Target, the ribonuclease P protein component of Prochlorococcus marinus: MVLPKHMRLKGHRCFDFIYKEGSRFYSSSMVLRVTDANKKPQVKGKQSKTRHSIKCAISISNKVSKKSVTRNKLRRLFHHHLSLRLSNMACDNEIWAFISLKPSCMKNPDSTLLKECDKLLTKAGITK

Starting binder, a 112-residue nanobody: EVQLVESGGGLVQAGGSLRLSCVASGIDFPRAELAWYRQPPGNERDWVATIYKDQPYYADSVKGRFTVSRDNAKNTLYLQMNSLEPEDTATYYCWDENGDIWGQGTLVTVSS

Backbone model:
């Protein structure tokens, strides 16, 4: 399954910005980087609240697995999970969430990886 | 050419201490996101600690016992390991999180 279009991170600058400005949350199998794409909401008076989606992406390098079949399976697994968890969320600001899998993730079954992901989303304040 | 050279491993009794070093070349060391990983015998590599902009992060299993640090003048990453346990026995690797190359690692053996 691929991410819904409204959840997809787009553009070369998104990646650079997340690495530069994002808050980092680490676990044994992955890193979650989170940033508010608007960084500072307008401060003079409250504007009409605009609902924004959460946009996300996942990075799975060759160091996780040299087999593209394995990397694509993990990518589909995480895309499905993130879609279920986040696609219907509305936020005051556009939130960017970027997950990078560590080489250490391969020792863990899929259910453990998804539980780690959920814990990081909670630590980042994205989910309850 | 990127090179990461780990050293400081050895045999130590449980409860002991050891300091590992990793000398890096060919990377932008002050801006790098640097980590220690370990591979227990017969197992996959585990994440141990990461340091980025002098902010350290630790796996739960080592928090409070291990300290990651770096010296930008010497291009050297350190791991101070205290209160060592037999479960800490592994080959330890340093790693640039944006890198492509593992070093040879340094073996740490903790005996009971």
């Amino acid at each position: 399954m691929v991410l819904p279009k409204h959840m997809r991170l787009k553009g070369h600058r998104c990646f650079d910005f997340i690495y530069k400005e994002g808050s980092r949350f680490y676990s044994s199998s992955m890193v979650l980087r989170v940033t508010d794409a608007n960084k500072k909401p307008q401060v003079k008076g409250k504007q009409s609240k605009t609902r924004h989606s959460i946009k996300c992406a996942i990075s799975i390098s060759n160091k996780v697995s040299k087999k593209s079949v394995t990397r694509n399976k993990l990518r589909r697994l995480f895309h499905h999970h993130l879609s279920l968890r986040l696609s219907n969320m509305a936020c005051d600001n556009e939130i960017w969430a970027f997950i990078s899998l560590k080489p250490s993730c391969m020792k863990n079954p899929d259910s453990t990886l998804l539980k780690e992901c959920d814990k990081l989303l909670t630590k980042a304040g994205i989910t309850k | 050419e990127v090179q990461l050279v780990e050293s400081g491993g050895g045999l130590v009794q449980a409860g002991g201490s050891l300091r590992l070093s990793c000398v890096a070349s060919g990377i932008d060391f002050p801006r790098a996101e640097l980590a220690w990983y370990r591979q227990p015998p017969g197992n996959e590599r585990d994440w141990v600690a990461t340091i980025y902009k002098d902010q350290p992060y630790y796996a739960d299993s080592v928090k409070g016992r291990f300290t990651v640090s770096r010296d930008n003048a010497k291009n050297t990453l350190y791991l101070q390991m205290n209160s060592l346990e037999p479960e800490d026995t592994a080959t330890y690797y340093c790693w640039d999180e944006n890198g492509d190359i593992w070093g040879q690692g340094t073996l740490v053996t903790v005996s009971s």

The site lay across the target's strands and neighboring loops and helices, and mixed an exposed aromatic ring, Tyr26, with the positively charged Arg24, Arg33, Lys63, Lys102 and Lys107. The nanobody met it with framework residues and all three complementarity-determining regions (CDRs). Residues are numbered sequentially along each chain, without an antibody numbering scheme.

Every structure and binding effect described here was predicted by computation, not measured. Each candidate was built from and compared with the current lead, initially the starting binder.

## Candidate 1

The first mutation put tryptophan in place of Tyr52, a CDR2 residue that rested against the target's Arg24. It was predicted to be beneficial, and the candidate became the current lead. Tryptophan kept that contact, while the binder's Asn98 gained one with the target's Tyr19. The larger ring probably offered more surface to arginine's flat, charged end.

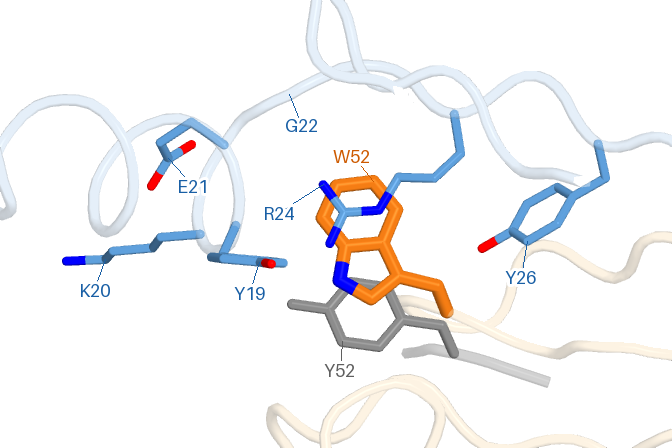
Tryptophan (new side chain, orange) in place of Tyr52 (old, gray), with target residues including Arg24 and Tyr19 in blue. Throughout, dashed lines are the polar contacts of just the one model drawn; some don't hold up in repeat predictions, and the text doesn't count them.

## Candidate 2

Arginine was introduced in place of Tyr57, which lay in CDR2 against the target's Tyr26. The prediction was deleterious. Arginine still reached Tyr26, so the cost may have come from bringing positive charge near the target's Arg24.

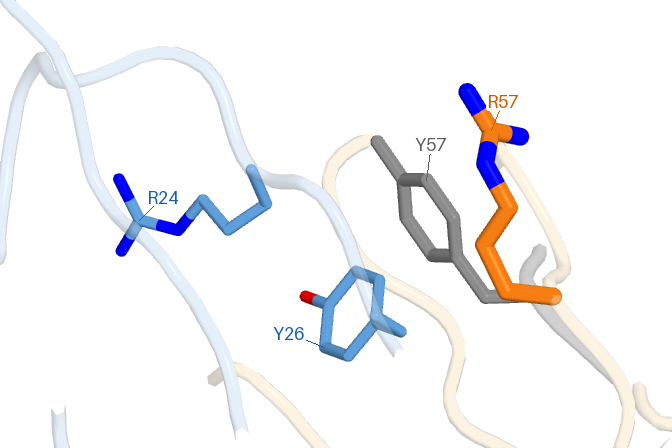
Arginine in place of Tyr57, with the target's Arg24 and Tyr26.

## Candidate 3

This candidate combined lysine in place of Glu33 with leucine in place of Tyr57. Glu33, in CDR1, had packed against the target's Arg24 and Tyr26, formed salt bridges with Arg24 and Arg33, and hydrogen-bonded to Tyr26, which Tyr57 also touched. The pair was predicted to be strongly deleterious. No reliable complex emerged. Charge reversal beside two arginines was the likelier cause, although the mutations were not separated.

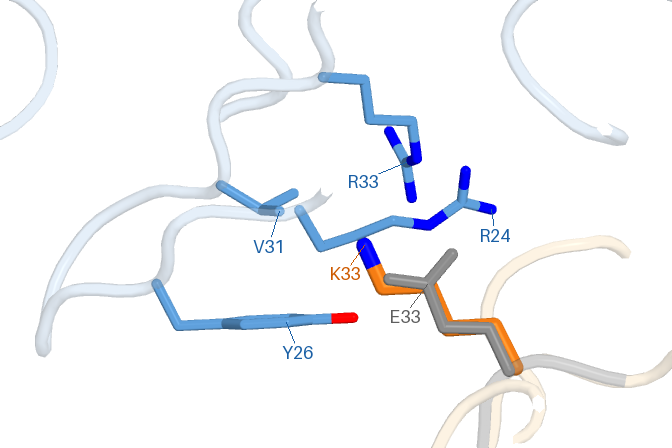
Lysine in place of Glu33, overlaid on the earlier pose, with the target's Arg24, Tyr26 and Arg33.

## Candidate 4

In CDR3, histidine was put in place of Asp100, whose backbone hydrogen-bonded to the target's Lys63. A strongly beneficial prediction made this the current lead. Histidine preserved the bond and also leaned on the target's Ser61. Elsewhere, the binder's Glu97 gained a salt bridge with the target's Arg33, while Asn98 drew away from Tyr19. A backbone bond needs no particular side chain, so the ring could plausibly add packing without sacrificing it.

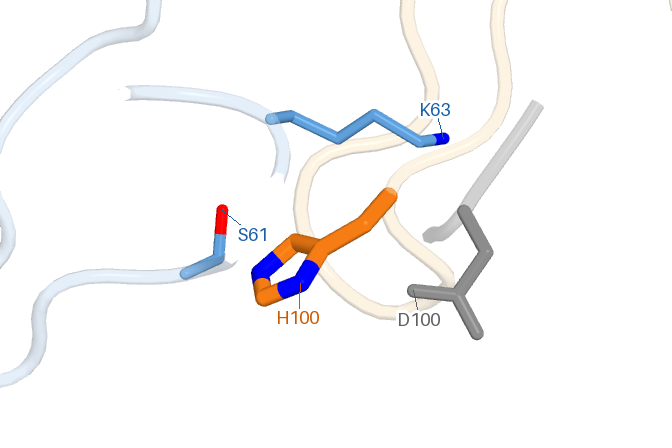
Histidine in place of Asp100, with the target's Ser61 and Lys63.

## Candidate 5

Methionine in place of Leu34 accompanied asparagine in place of Thr50. Leu34, in CDR1, had no lasting target contact, whereas Thr50, in CDR2, touched the target's Tyr26. Together they were predicted to be neutral, and neither was kept. Methionine likewise made no steady contact, and asparagine, small and uncharged like threonine, still met Tyr26. The binder's Glu97 lost its bridge to Arg33, suggesting that it was dispensable.

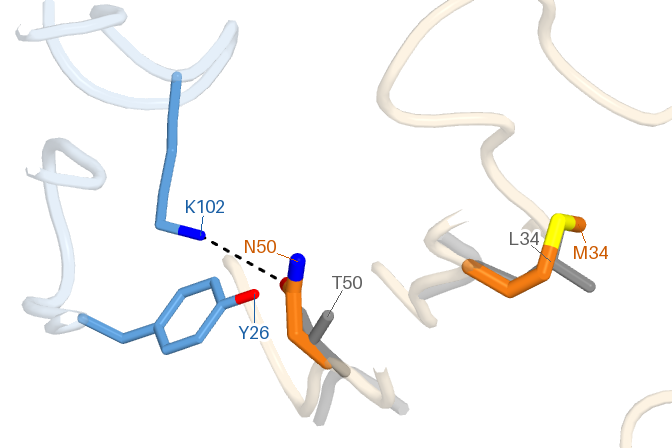
Asparagine in place of Thr50 and methionine in place of Leu34, with the target's Tyr26 and Lys102.

## Candidate 6

Two CDR2 aromatics changed, with aspartate in place of Trp52 and isoleucine in place of Tyr57. They had contacted the target's Arg24 and Tyr26, respectively. The predicted effect was severely deleterious, and the binder had no dependable placement. Lost ring packing was a plausible explanation, but this candidate could not show which mutation mattered.

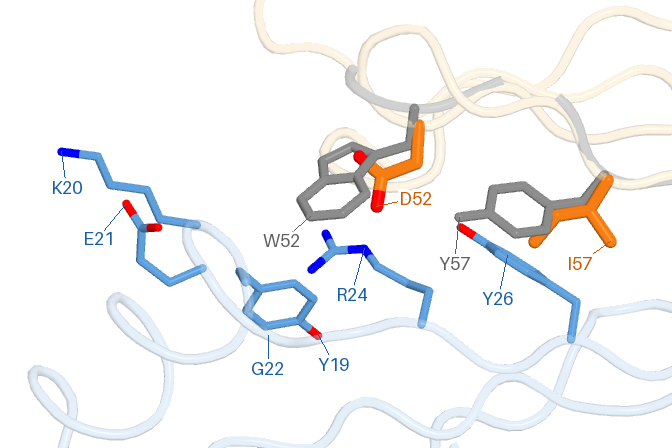
Aspartate in place of Trp52 and isoleucine in place of Tyr57, overlaid on the earlier pose, with the target's Arg24 and Tyr26.

## Candidate 7

Aspartate in place of Glu97 shortened the CDR3 side chain that paired with the target's Arg33. This was predicted to be neutral, leaving the current lead unchanged. The salt bridge survived, so either acid apparently had enough reach.

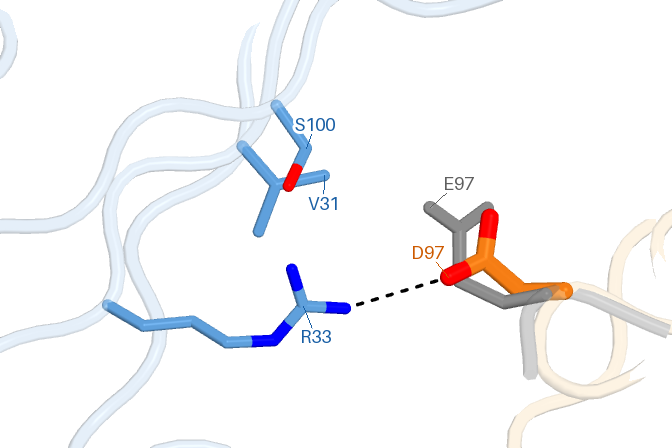
Aspartate in place of Glu97, with the target's Val31 and Arg33.

## Candidate 8

Lysine was placed at the binder's Thr50, which sat against the target's Tyr26. The mutation was predicted to be highly deleterious. The model found no convincing binding arrangement. Since asparagine had been accommodated here, lysine's length or its charge against a basic surface was probably responsible.

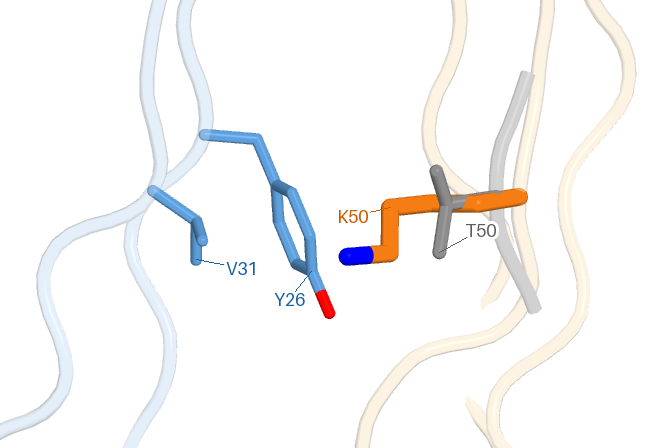
Lysine in place of Thr50, overlaid on the earlier pose, with the target's Tyr26 and Val31.

## Candidate 9

Tyrosine in place of Lys53 altered a CDR2 residue that formed a salt bridge with the target's Glu21. The change was predicted to be deleterious. Tyrosine held no steady contact, and the uncompensated loss of the charge pair likely explained the result.

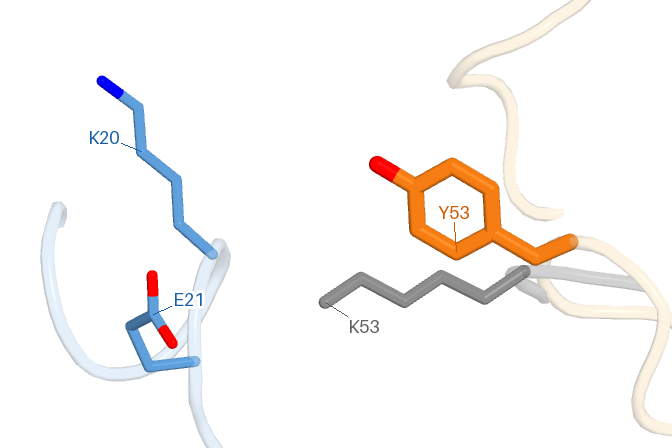
Tyrosine in place of Lys53, with the target's Lys20 and Glu21.

## Candidate 10

The binder received tyrosine in place of Glu33 and lysine in place of Glu97. Both glutamates had paired with the target's Arg33, and Glu33 also with Arg24, besides hydrogen-bonding to Tyr26. The combination was predicted to be strongly deleterious. No trustworthy pose remained, probably because the arginines had lost both acidic partners and faced a new positive charge. Each mutation's share was unresolved.

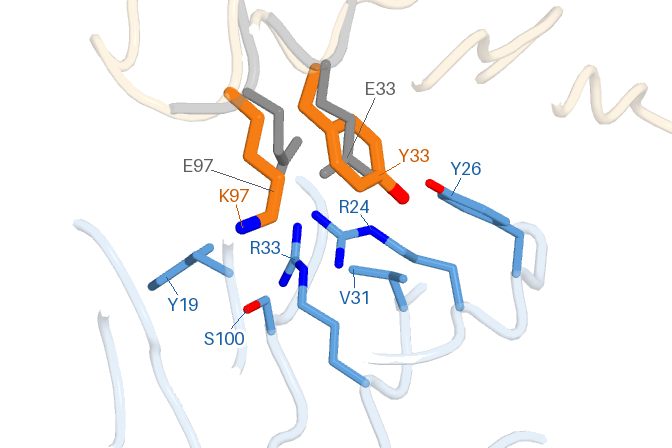
Tyrosine in place of Glu33 and lysine in place of Glu97, overlaid on the earlier pose, with the target's Arg24, Tyr26 and Arg33.

## Candidate 11

Valine in place of Tyr57 removed a binder ring that touched the target's Tyr26. The prediction was neutral, and the current lead stood. Valine maintained the contact, implying that it did not require an aromatic side chain.

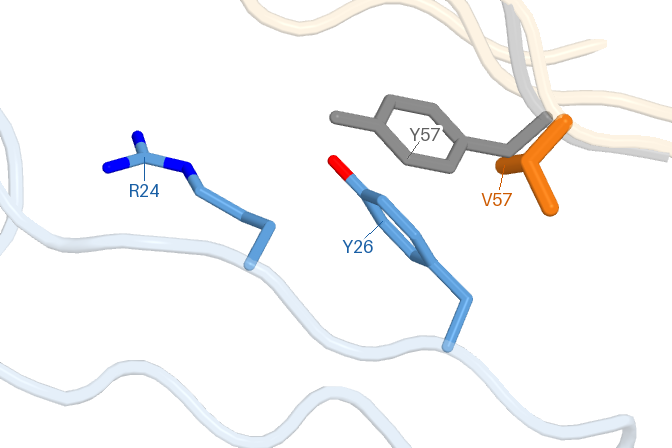
Valine in place of Tyr57, with the target's Arg24 and Tyr26.

## Candidate 12

Phenylalanine in place of Tyr57 removed only the hydroxyl from the same neighbor of the target's Tyr26. Predicted to be neutral, it was not adopted. The ring packed as before, so the hydroxyl seemed to contribute little.

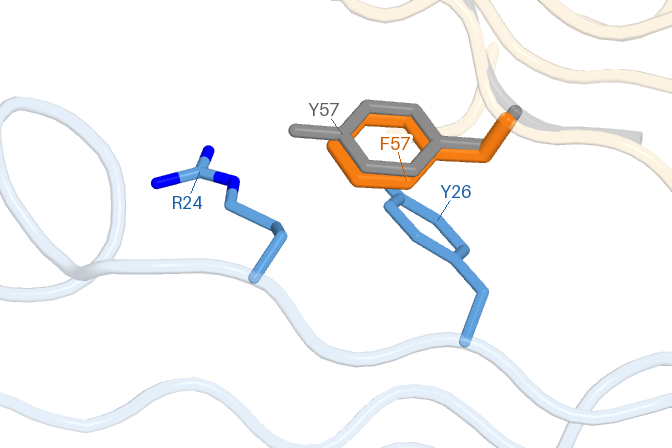
Phenylalanine in place of Tyr57, with the target's Arg24 and Tyr26.

## Candidate 13

Glutamate was substituted for the binder's Trp52, which lay against the target's Arg24. The predicted outcome was severely deleterious. No credible complex formed in the model. Although an acid can pair with arginine, opposite charge apparently could not replace a broad ring here.

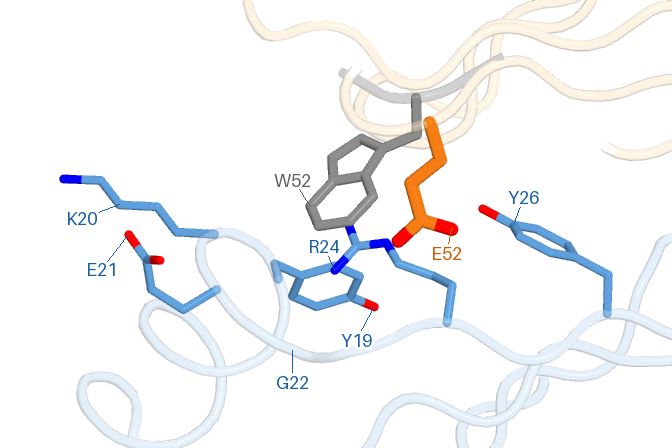
Glutamate in place of Trp52, overlaid on the earlier pose, with the target's Arg24 and Tyr26.

## Candidate 14

Glutamine in place of Trp52 offered the target's Arg24 an uncharged amide instead of a ring. It was predicted to be strongly deleterious. Glutamine still touched Arg24, and the binder's Trp47 gained contact with the target's Ser28. Merely reaching the arginine thus seemed insufficient without an aromatic face.

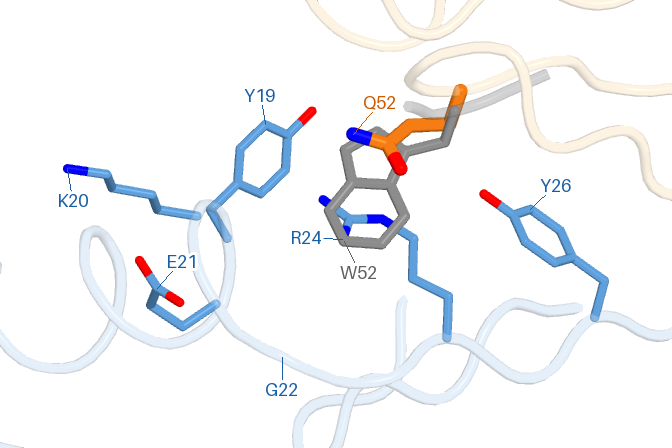
Glutamine in place of Trp52, with the target's Arg24 and Tyr26.

## Candidate 15

Serine in place of Tyr57 was paired with arginine in place of Asn98. Tyr57 had contacted the target's Tyr26, while Asn98, in CDR3, only grazed its Tyr19. The pair was predicted to be beneficial and entered the current lead.

Serine stayed against Tyr26, and Arg98 packed along Tyr19 and formed a salt bridge with the target's Asp16. The binder's Glu33 and Tyr37 gained packing with the target's Arg24 and Lys102, respectively, while Glu97 lost its bridge. Arginine's reach toward an acidic partner was an attractive explanation, though neither mutation was tested alone.

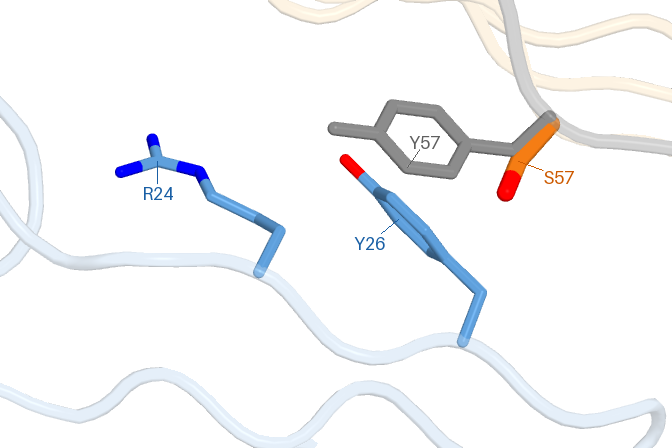
Serine in place of Tyr57, with the target's Arg24 and Tyr26.

## Candidate 16

Aspartate in place of Trp52, the binder's ring against the target's Arg24, was now the sole mutation. It was predicted to be highly deleterious. The binder could not be placed reliably, suggesting that this mutation could have accounted for candidate 6 by itself.

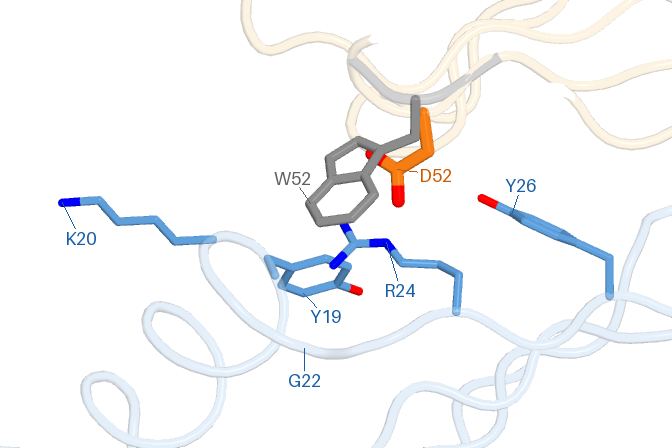
Aspartate in place of Trp52, overlaid on the earlier pose, with the target's Arg24 and Tyr26.

## Candidate 17

Threonine in place of Asp54, a CDR2 residue without steady target contact, accompanied tyrosine in place of Ser57, which touched the target's Tyr26. The prediction was neutral, and neither was retained. Threonine made no lasting contact, and tyrosine met Tyr26. The binder's Trp47 gained contact with the target's Ser28, while Glu44 lost contact with its Lys107. That the ring returned without gain or loss pointed to Arg98 as the likelier source of candidate 15's benefit.

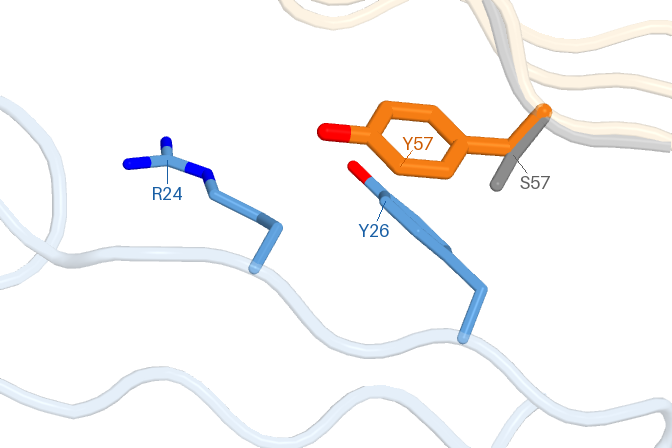
Tyrosine in place of Ser57, with the target's Arg24 and Tyr26.

## The final design

Candidate 15 was the best overall: EVQLVESGGGLVQAGGSLRLSCVASGIDFPRAELAWYRQPPGNERDWVATIWKDQPSYADSVKGRFTVSRDNAKNTLYLQMNSLEPEDTATYYCWDERGHIWGQGTLVTVSS

It carried Trp52, Ser57, Arg98 and His100, had a confidently modelled interface, and was predicted to bind far better than the starting nanobody.

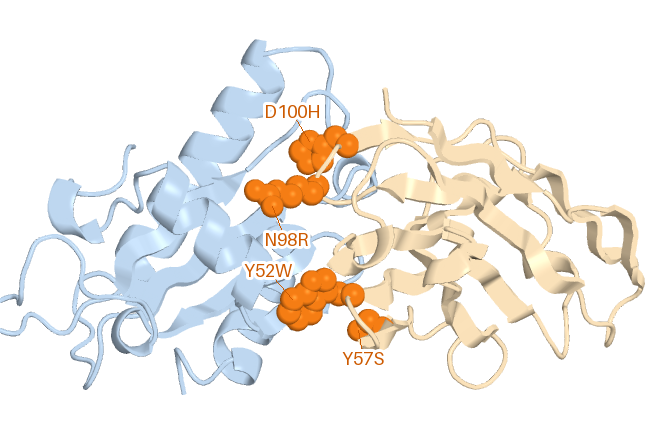
The final complex, with the target pale blue, the binder pale orange and side chains differing from the start as orange spheres.

The predictions favored a large aromatic at binder position 52 against the target's Arg24, histidine at 100 beside Ser61 and Lys63, and a small uncharged residue at 50 against Tyr26. They also appeared to favor glutamate at 33 by Arg24 and Arg33, although it was never changed alone. Positive charge suited positions with an acidic target partner: lysine at 53 with Glu21, and probably arginine at 98 with Asp16. Position 57 accepted several uncharged side chains, and 97 either acid.

Untested binder residues completed the modelled interface, with Tyr37, Trp47, Trp95 and Trp102 packing around the target's Tyr26, Lys63, Lys102 and Pro103, and Glu44 and Asp46 meeting Lys107. The predictions argued against acids or glutamine at 52, tyrosine at 53, and positive charge at 50, 57 and probably 33.